The binder covers a largely helical face of a DUF6455 domain-containing protein from Roseobacteraceae, where aromatic and aliphatic side chains lie among charged ones. The structures and binding effects described here, however plausible, are computed and have not been measured.

The target sequence is: MKDIVTGRPPMLGPETDHYWLVQRMAKATGVDLVRAWDAGMLSSEDWAGVVTRCRGCTWTEGCGRWLDAAEGEPRGLPTPCVNRERLQRIKDALDPEAGEQTS

The starting design, an 88-residue minibinder, is: NKKMIYDKGDWRVEIEYYEDEPDEKELDELYKKYGSIPVYFINLYNKKTKKRYPPYLGKSEDLSKEEYKEIKEIAIKAADEVIKRIEQ

Structure prediction before any mutation:
């Protein structure tokens, strides 16, 4: 069970797993977290809250399956994601062009 | 309140960590701000892709008292693990 990607000591598992899940979710939904971080749109408190909320999520296995199925063209953030609203705000702040693209 | 910086391949790793556990007031403030107690902070920059990642925040609640005594080595191992996952 805990041997998916982590053959490492247990003290790194939950934080590392959810750090990565958030990164995957952002990529799959078009939220450029690296750019947001570089632009100062995330304080370290905000970022920590994102990962902490993800660790409290009870939809982790569903999240993984959703991410696998989202290959190709992920669009909206999934409703069960506890970080949905925060990630959406970041996405909107980074890409004001999104309103222009809706043709 | 300690800081170390080193290179690992294409990565520049900056680690900040609390050698001593925060006192009770600091723990309460940290918990209220972060929802956990971050005691080490890993900042990663990839010199080849020029990507700067949001920090990895290592949390006191994931460490035993014995592990906390090794917090510097724990943080280095966590940085290695995060890098491996990014590169996969």
């Amino acid at each position: 069970m805990k041997d998916i990607v982590t053959g490492r000591p247990p003290m790194l598992g939950p934080e590392t797993d959810h750090y990565w899940l958030v990164q995957r979710m952002a990529k799959a939904t078009g939220v450029d977290l690296v750019r947001a971080w570089d632009a100062g749109m995330l304080s370290s408190e905000d970022w920590a809250g994102v990962v902490t909320r993800c660790r409290g999520c009870t939809w982790t296995e569903g999240c993984g399956r959703w991410l696998d199925a989202a290959e190709g063209e992920p669009r909206g953030l999934p409703t069960p994601c506890v970080n949905r609203e925060r990630l959406q705000r970041i996405k909107d702040a980074l890409d004001p062009e999104a309103g222009e693209q809706t043709s | 309140n300690k800081k170390m910086i080193y290179d690992k391949g294409d990565w520049r790793v900056e680690i900040e960590y609390y050698e001593d556990e925060p006192d009770e007031k600091e723990l309460d403030e940290l918990y209220k701000k972060y929802g956990s107690i971050p005691v080490y902070f890993i900042n990663l920059y990839n010199k080849k892709t020029k990507k700067r990642y949001p920090p990895y925040l290592g949390k006191s609640e994931d460490l035993s008292k014995e592990e906390y005594k090794e917090i510097k080595e724990i943080a280095i191992k966590a940085a290695d693990e995060v890098i491996k996952r990014i590169e996969q």

At the outset, the binder's Pro54, Pro55 and Tyr56 lie across the target's Tyr19, Trp37 and Trp47. The binder's first helix reaches the target near Glu45, and its second helix meets the target's Trp20. Each trial swaps one or two binder residues and is compared with the baseline, the best design up to that point.

The first trial is Glu61→Pro/Arg85→Glu. Glu61, in a loop, has no steady target contact, while Arg85, in the second helix, forms a salt bridge with the target's Asp17 and rests on Trp20. According to the prediction, the pair makes the binder far worse at holding the target. No reliable pose emerges. Glutamate may repel Asp17, or proline may distort the loop, and the two effects cannot be separated.

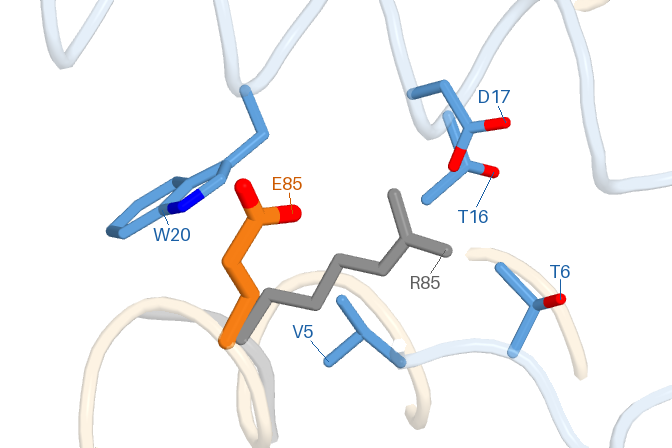
Arg85→Glu laid onto the earlier pose near the target's Asp17 and Trp20, with the old side chain gray, the new one orange and target residues blue. The close-ups each come from a single predicted structure, whose polar contacts are dashed; a bond that most other predictions lack is treated as absent in the text.

In Arg52→Asn/Arg85→His, the same Arg85 changes along with Arg52, a strand residue lying against the target's Trp37 and Asp38. For this variant, we would expect stronger binding than the baseline's. The pose shifts: Asn52 hydrogen-bonds to Asp38 through backbone and side chain, His85 keeps only the Trp20 contact, and the binder's Glu61 pairs with the target's Arg55. The new hydrogen bonds plausibly help, though neither swap is isolated. Both are carried forward.

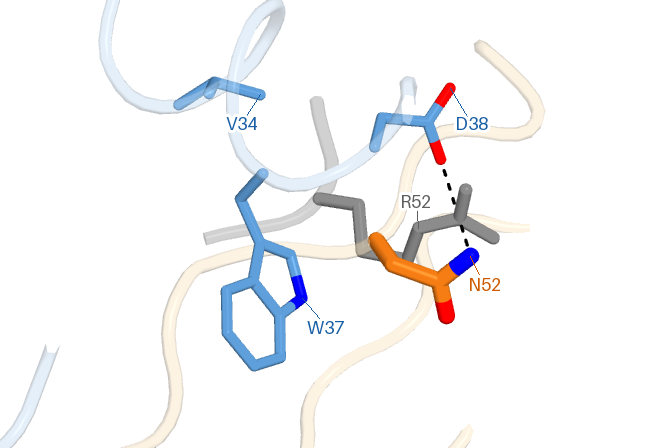
Arg52→Asn beside the target's Val34, Trp37 and Asp38.

Tyr34→Met alters a first-helix residue that sits against the target's Ser44, Glu45 and Ala48. This form is predicted to perform far worse than the baseline. Methionine reaches the same residues, but the binder's Tyr56 loses a hydrogen bond to the target's Thr16, and the Glu61 salt bridge disappears. A rigid ring may brace the interface better than a flexible chain does.

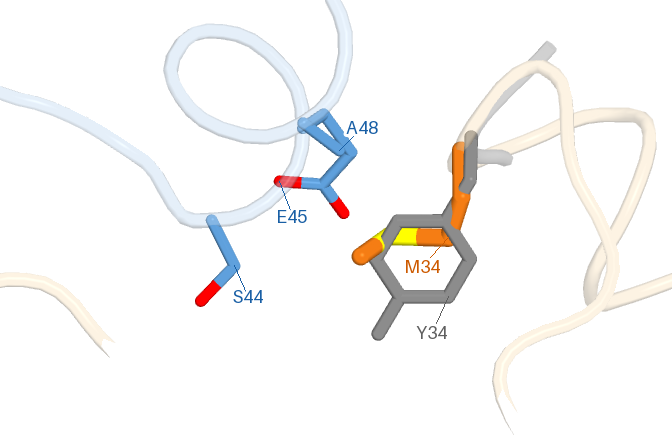
Tyr34→Met with the target's Ser44, Glu45 and Ala48.

Lys51→Thr/Pro54→Lys changes a strand residue touching the target's Val34 and Asp38, and a loop proline nestled among the target's Leu33, Val34, Trp37 and Trp47, its backbone hydrogen-bonded to Tyr19. The computed strength of binding shrinks sharply. The variant cannot be placed with confidence. Burying a charge in that hydrophobic hollow is a likely cause, although the threonine may contribute.

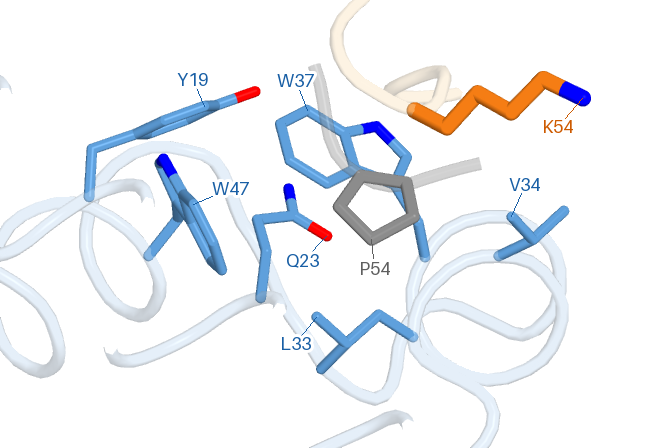
Pro54→Lys among the target's Tyr19, Leu33, Val34, Trp37 and Trp47.

Lys59→Glu reverses the charge of a strand residue that forms a salt bridge with the target's Glu15 and a hydrogen bond with Thr52, close to the like-charged Arg55. The swap reads as a loss for predicted binding. Both bonds vanish and Glu59 sits near Glu15, so attraction has probably become repulsion.

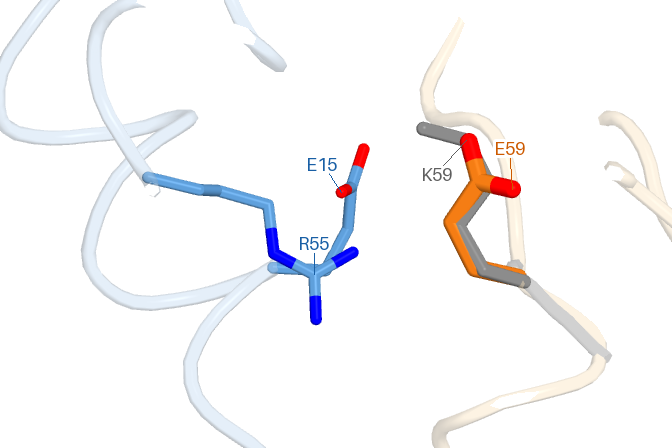
Lys59→Glu near the target's Glu15 and Arg55, with the old binder laid onto the new pose.

Glu61→Trp replaces the loop glutamate that now pairs with the target's Arg55. Modelled affinity shows a steep decline from the baseline. No dependable pose is found. Tryptophan cannot form the salt bridge, and its bulk may be hard to fit at this polar edge.

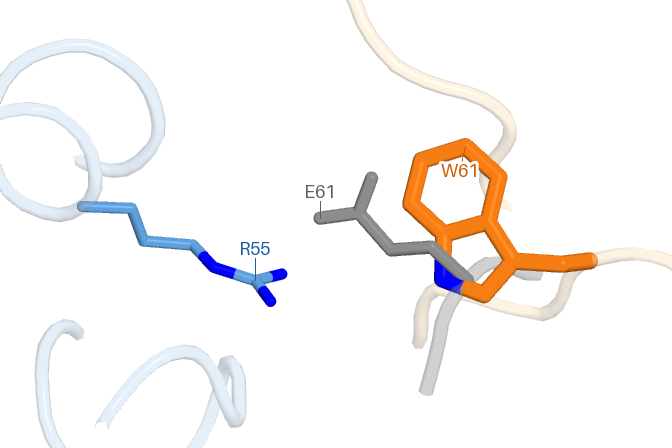
Glu61→Trp laid onto the earlier pose beside the target's Arg55.

Pro54→Gly changes only the proline seated among the target's Leu33, Val34, Trp37 and Trp47. By the prediction, it leaves the binder much less able to hold the target. The placement is again uncertain. Glycine would empty the hollow and loosen the backbone that bonds to the target's Tyr19. Together with the lysine variant, this suggests a need for a compact, rigid, nonpolar residue.

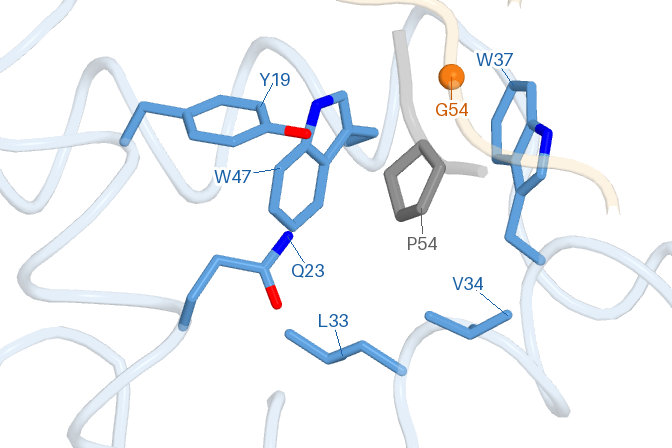
Pro54→Gly laid onto the earlier pose among the target's Tyr19, Leu33, Val34, Trp37 and Trp47.

Ile86→Phe lies near the end of the second helix, where isoleucine only grazes the target's Trp20. We would expect this variant to bind more strongly than the baseline. Phenylalanine settles against the target's Tyr19, Trp20 and Gln23, although the binder's Leu57 eases away from the target's Ala48. The larger ring appears to cover an aromatic patch that isoleucine scarcely reaches. Phe86 joins the baseline.

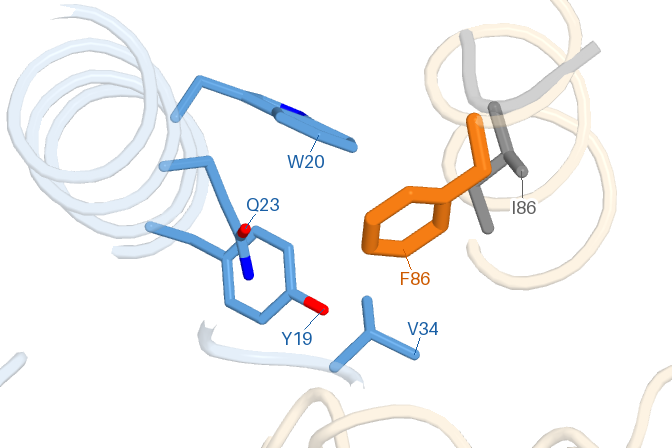
Ile86→Phe with the target's Tyr19, Trp20 and Gln23.

Asn52→Asp/Leu57→Val combines swaps at the asparagine bonded to the target's Asp38 and at a strand leucine that brushes the target's Glu15 and Ala48. In the model, this form performs far worse than the baseline. It has no trustworthy pose. Aspartate would face another carboxylate without an amide to donate a hydrogen bond, but the shorter valine could also be responsible.

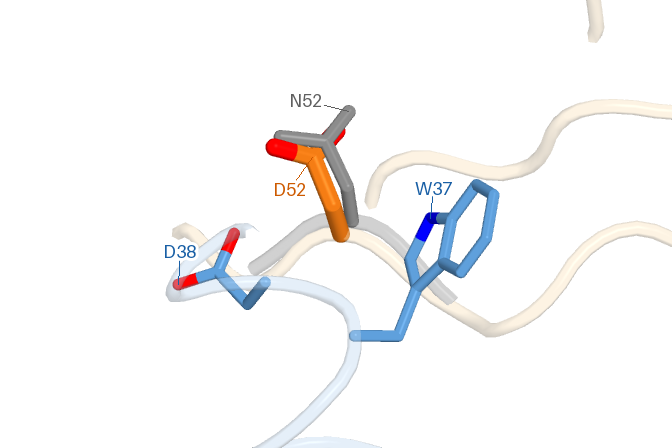
Asn52→Asp laid onto the earlier pose near the target's Trp37 and Asp38.

Asn52→Gln lengthens the side chain bonded to the target's Asp38 by one methylene, keeping its amide. The predicted strength of binding falls. Gln52 leans on the target's Trp37 and makes no hydrogen bond to Asp38, which also loses touch with the binder's Lys51. The amide seems useful only at the right reach.

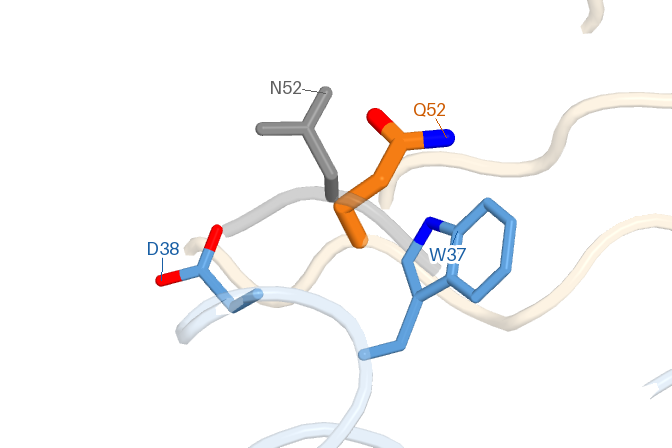
Asn52→Gln beside the target's Trp37 and Asp38.

Asn52→Ala/Lys59→Arg changes that same asparagine and the lysine paired with the target's Glu15. Together they amount to a large loss for computed binding. In a shifted pose, Ala52 retains only the backbone bond to the target's Asp38. Arg59 keeps the salt bridge and bonds to the target's Thr52, but lies near Arg55. The missing amide is a reasonable suspect, though arginine is not cleared.

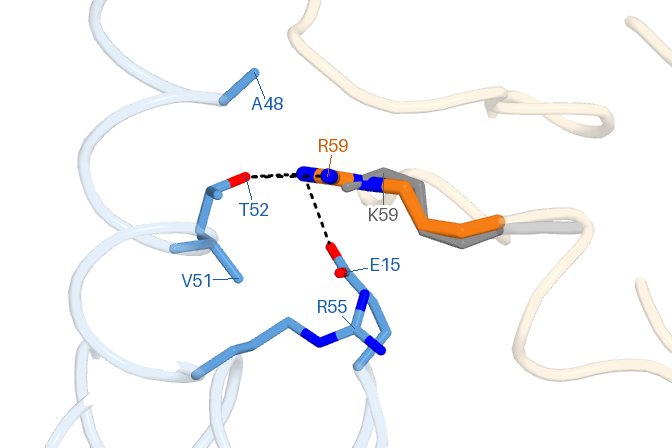
Lys59→Arg near the target's Glu15, Thr52 and Arg55, with the old binder laid onto the new pose.

Leu57→Lys puts a charge where leucine lightly touches the target's Glu15 and Ala48. Predicted affinity drops far below the baseline's. Lysine touches the same residues just as faintly, and the binder's Tyr34 loses contact with the target's Ser44. These small changes do not explain so large an effect.

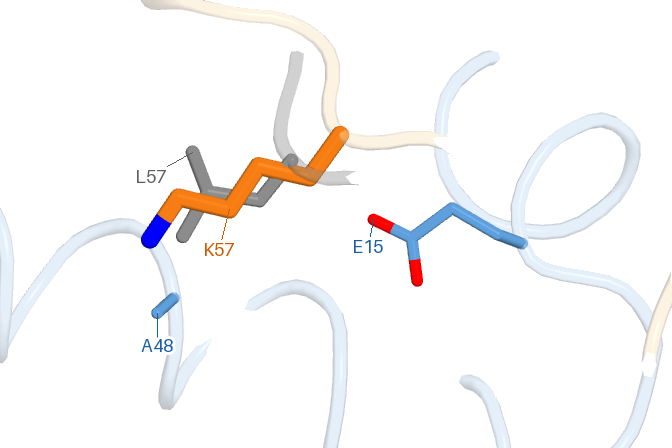
Leu57→Lys with the target's Glu15 and Ala48.

His85→Arg restores the starting residue where histidine rests on the target's Trp20. According to the prediction, this makes the binder better at holding the target. Arginine also lies on Trp20, without recovering its salt bridge to Asp17. Elsewhere, the binder's Lys51 gains a salt bridge with the target's Asp38, while Tyr56 gives up a hydrogen bond to the target's Thr16. The flat, charged guanidinium group may suit the indole ring better. Arg85 is kept, and the result suggests that Asn52 supplied the earlier paired gain.

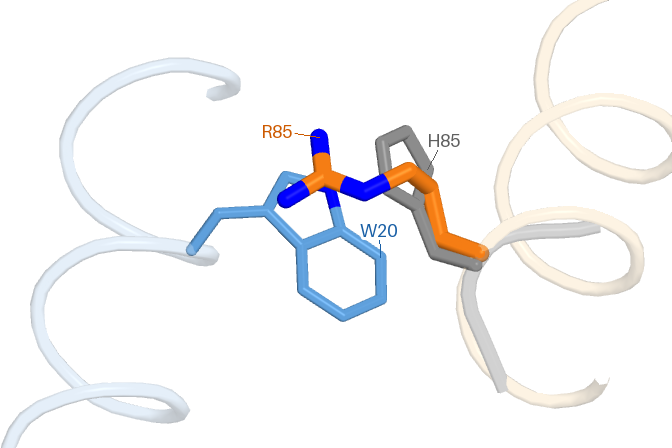
His85→Arg against the target's Trp20, with the old binder laid onto the new pose.

Tyr56→Met/Arg85→Lys changes that arginine on the target's Trp20 and a strand tyrosine that lies along the target's Glu15, Thr16 and Tyr19, hydrogen-bonding to the Thr16 backbone. We would expect weaker binding than the baseline's. The pose shifts, Met56 loses the hydrogen bond and the Glu15 contact, and Lys85 stays on Trp20. The binder's Lys51 also loses its salt bridge. Removing tyrosine's ring and hydroxyl may account for this, but the swaps are not tested apart.

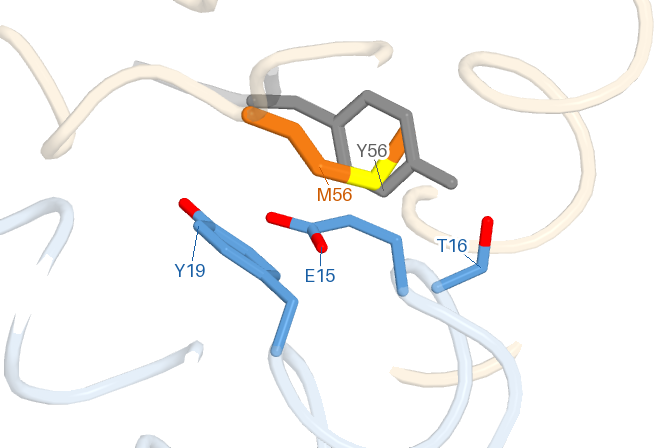
Tyr56→Met beside the target's Glu15, Thr16 and Tyr19.

Tyr31→Ile concerns a first-helix residue with no lasting target contact. This form is predicted to perform on a par with the baseline. Isoleucine makes no steady contact either, consistent with a position outside the interface. The baseline keeps Tyr31.

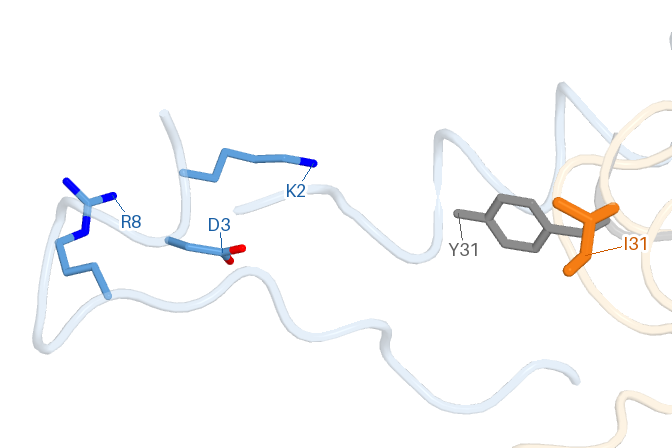
Tyr31→Ile with the target's Lys2, Asp3 and Arg8.

Lys59→Glu/Phe86→Tyr alters the lysine paired with the target's Glu15 and the ring lying on the target's Tyr19, Trp20 and Gln23. The modelled strength of binding diminishes. Tyr86 keeps that packing and adds hydrogen bonds to Tyr19 and Gln23. Glu59 pairs with the target's Arg55 but remains near Glu15, and the Lys51 salt bridge is lost. Since Glu59 is also unfavorable alone, it is the likelier cause, and the worth of Tyr86 remains open.

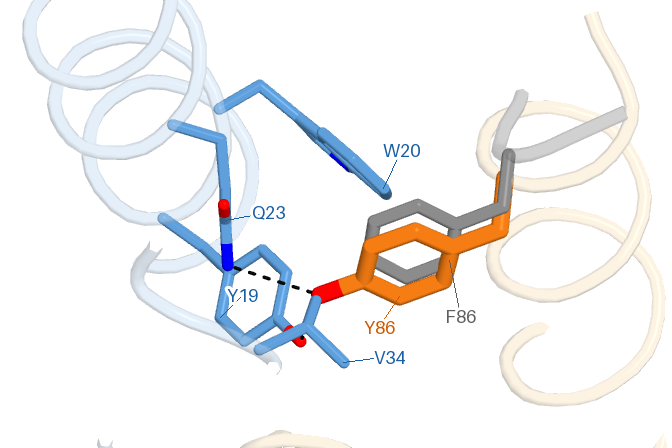
Phe86→Tyr with the target's Tyr19, Trp20 and Gln23.

Asn52→Leu exchanges the residue that touches and hydrogen-bonds to the target's Asp38 for a nonpolar one of similar shape. The calculation marks it as a heavy loss for binding. Only the backbone bond survives. As with glutamine and alanine, the side-chain bond is gone, which supports the inference that a short, polar donor matters here.

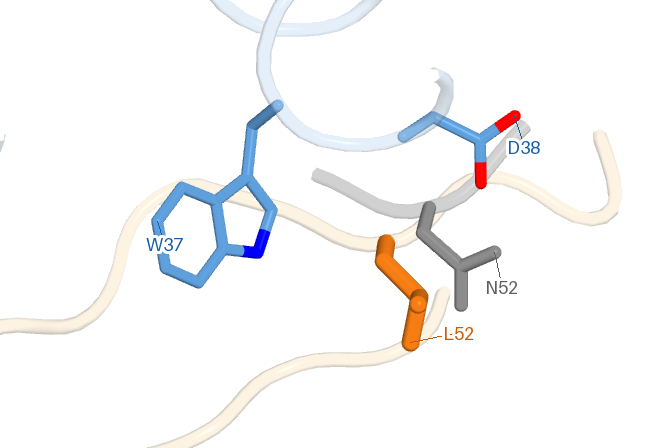
Asn52→Leu near the target's Trp37 and Asp38.

Ser36→Gly trims a loop residue that skims the target's Thr52 and Arg55. Predicted affinity shows no real departure from the baseline. Gly36 has no steady contact and the pose shifts. The backbone of the binder's Gly35 bonds to Arg55, while the binder's Asp62 loses its salt bridge there and Tyr34 leaves the target's Ala48. These changes may offset each other, and Ser36 stays.

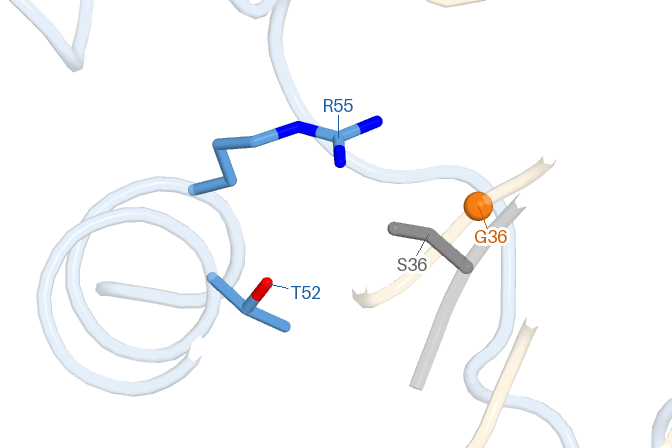
Ser36→Gly beside the target's Thr52 and Arg55.

Leu57→Lys is tried again on the present baseline, where leucine rests against the target's Ala48. The prediction is that the binder becomes far worse at holding the target. Lysine now forms a salt bridge with the target's Glu15, but the Lys51 salt bridge is lost and the binder's Tyr56 trades its bond to the target's Thr16 backbone for another to that residue. With or without an ion pair, lysine fares poorly, perhaps because leucine helps seat this strand.

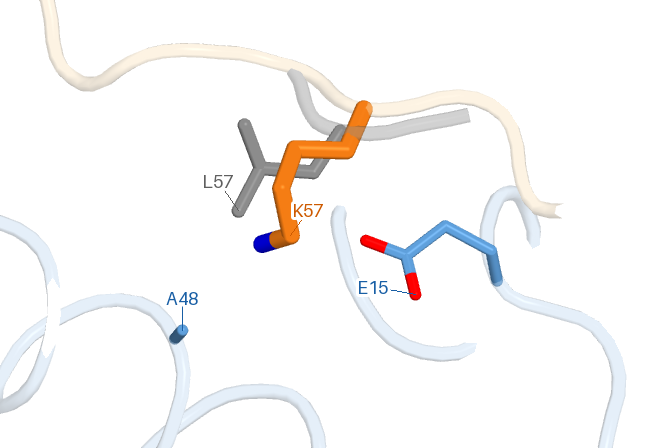
Leu57→Lys near the target's Glu15 and Ala48.

The best design overall carries Arg52→Asn/Ile86→Phe, with position 85 back at arginine. It is predicted to bind far better than the start, with a confidently modelled interface.

Its sequence is: NKKMIYDKGDWRVEIEYYEDEPDEKELDELYKKYGSIPVYFINLYNKKTKKNYPPYLGKSEDLSKEEYKEIKEIAIKAADEVIKRFEQ

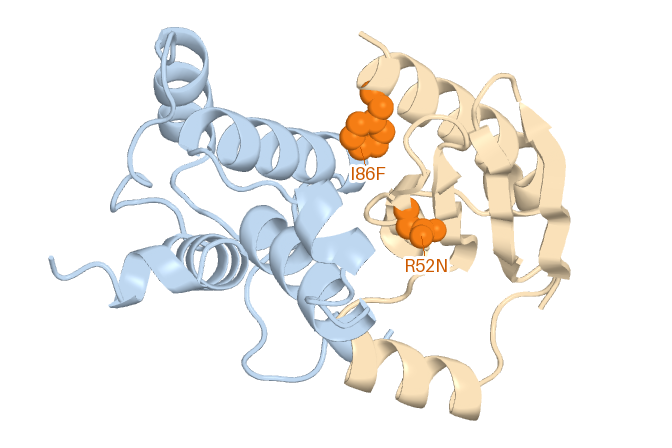
The final complex, with the target pale blue, the binder pale orange and the side chains that differ from the start as orange spheres.

For this target, the predictions favor a binder that seats Pro54 in the hollow formed by the target's Leu33, Val34, Trp37 and Trp47. The binder's Pro55 and Tyr56 extend that contact, although Pro55 is never varied and Tyr56 only in a pair. The target's Asp38 is best met by a short amide, Asn52, with Lys51 alongside. The aromatic patch around the target's Trp20 favors a ring at binder position 86 and arginine over histidine at 85. Near the target's Ala48, the binder does best with Tyr34 and Leu57. The charged edge calls for Lys59 opposite the target's Glu15 and Glu61 opposite its Arg55.

The predictions argue against glycine at binder position 54, a longer or nonpolar side chain at 52, methionine at 34, lysine at 57, glutamate at 59 and tryptophan at 61. Positions 31 and 36 tolerate the swaps tried. An added salt bridge or hydrogen bond does not by itself signal stronger predicted binding, since variants that gain one can give up established contacts elsewhere.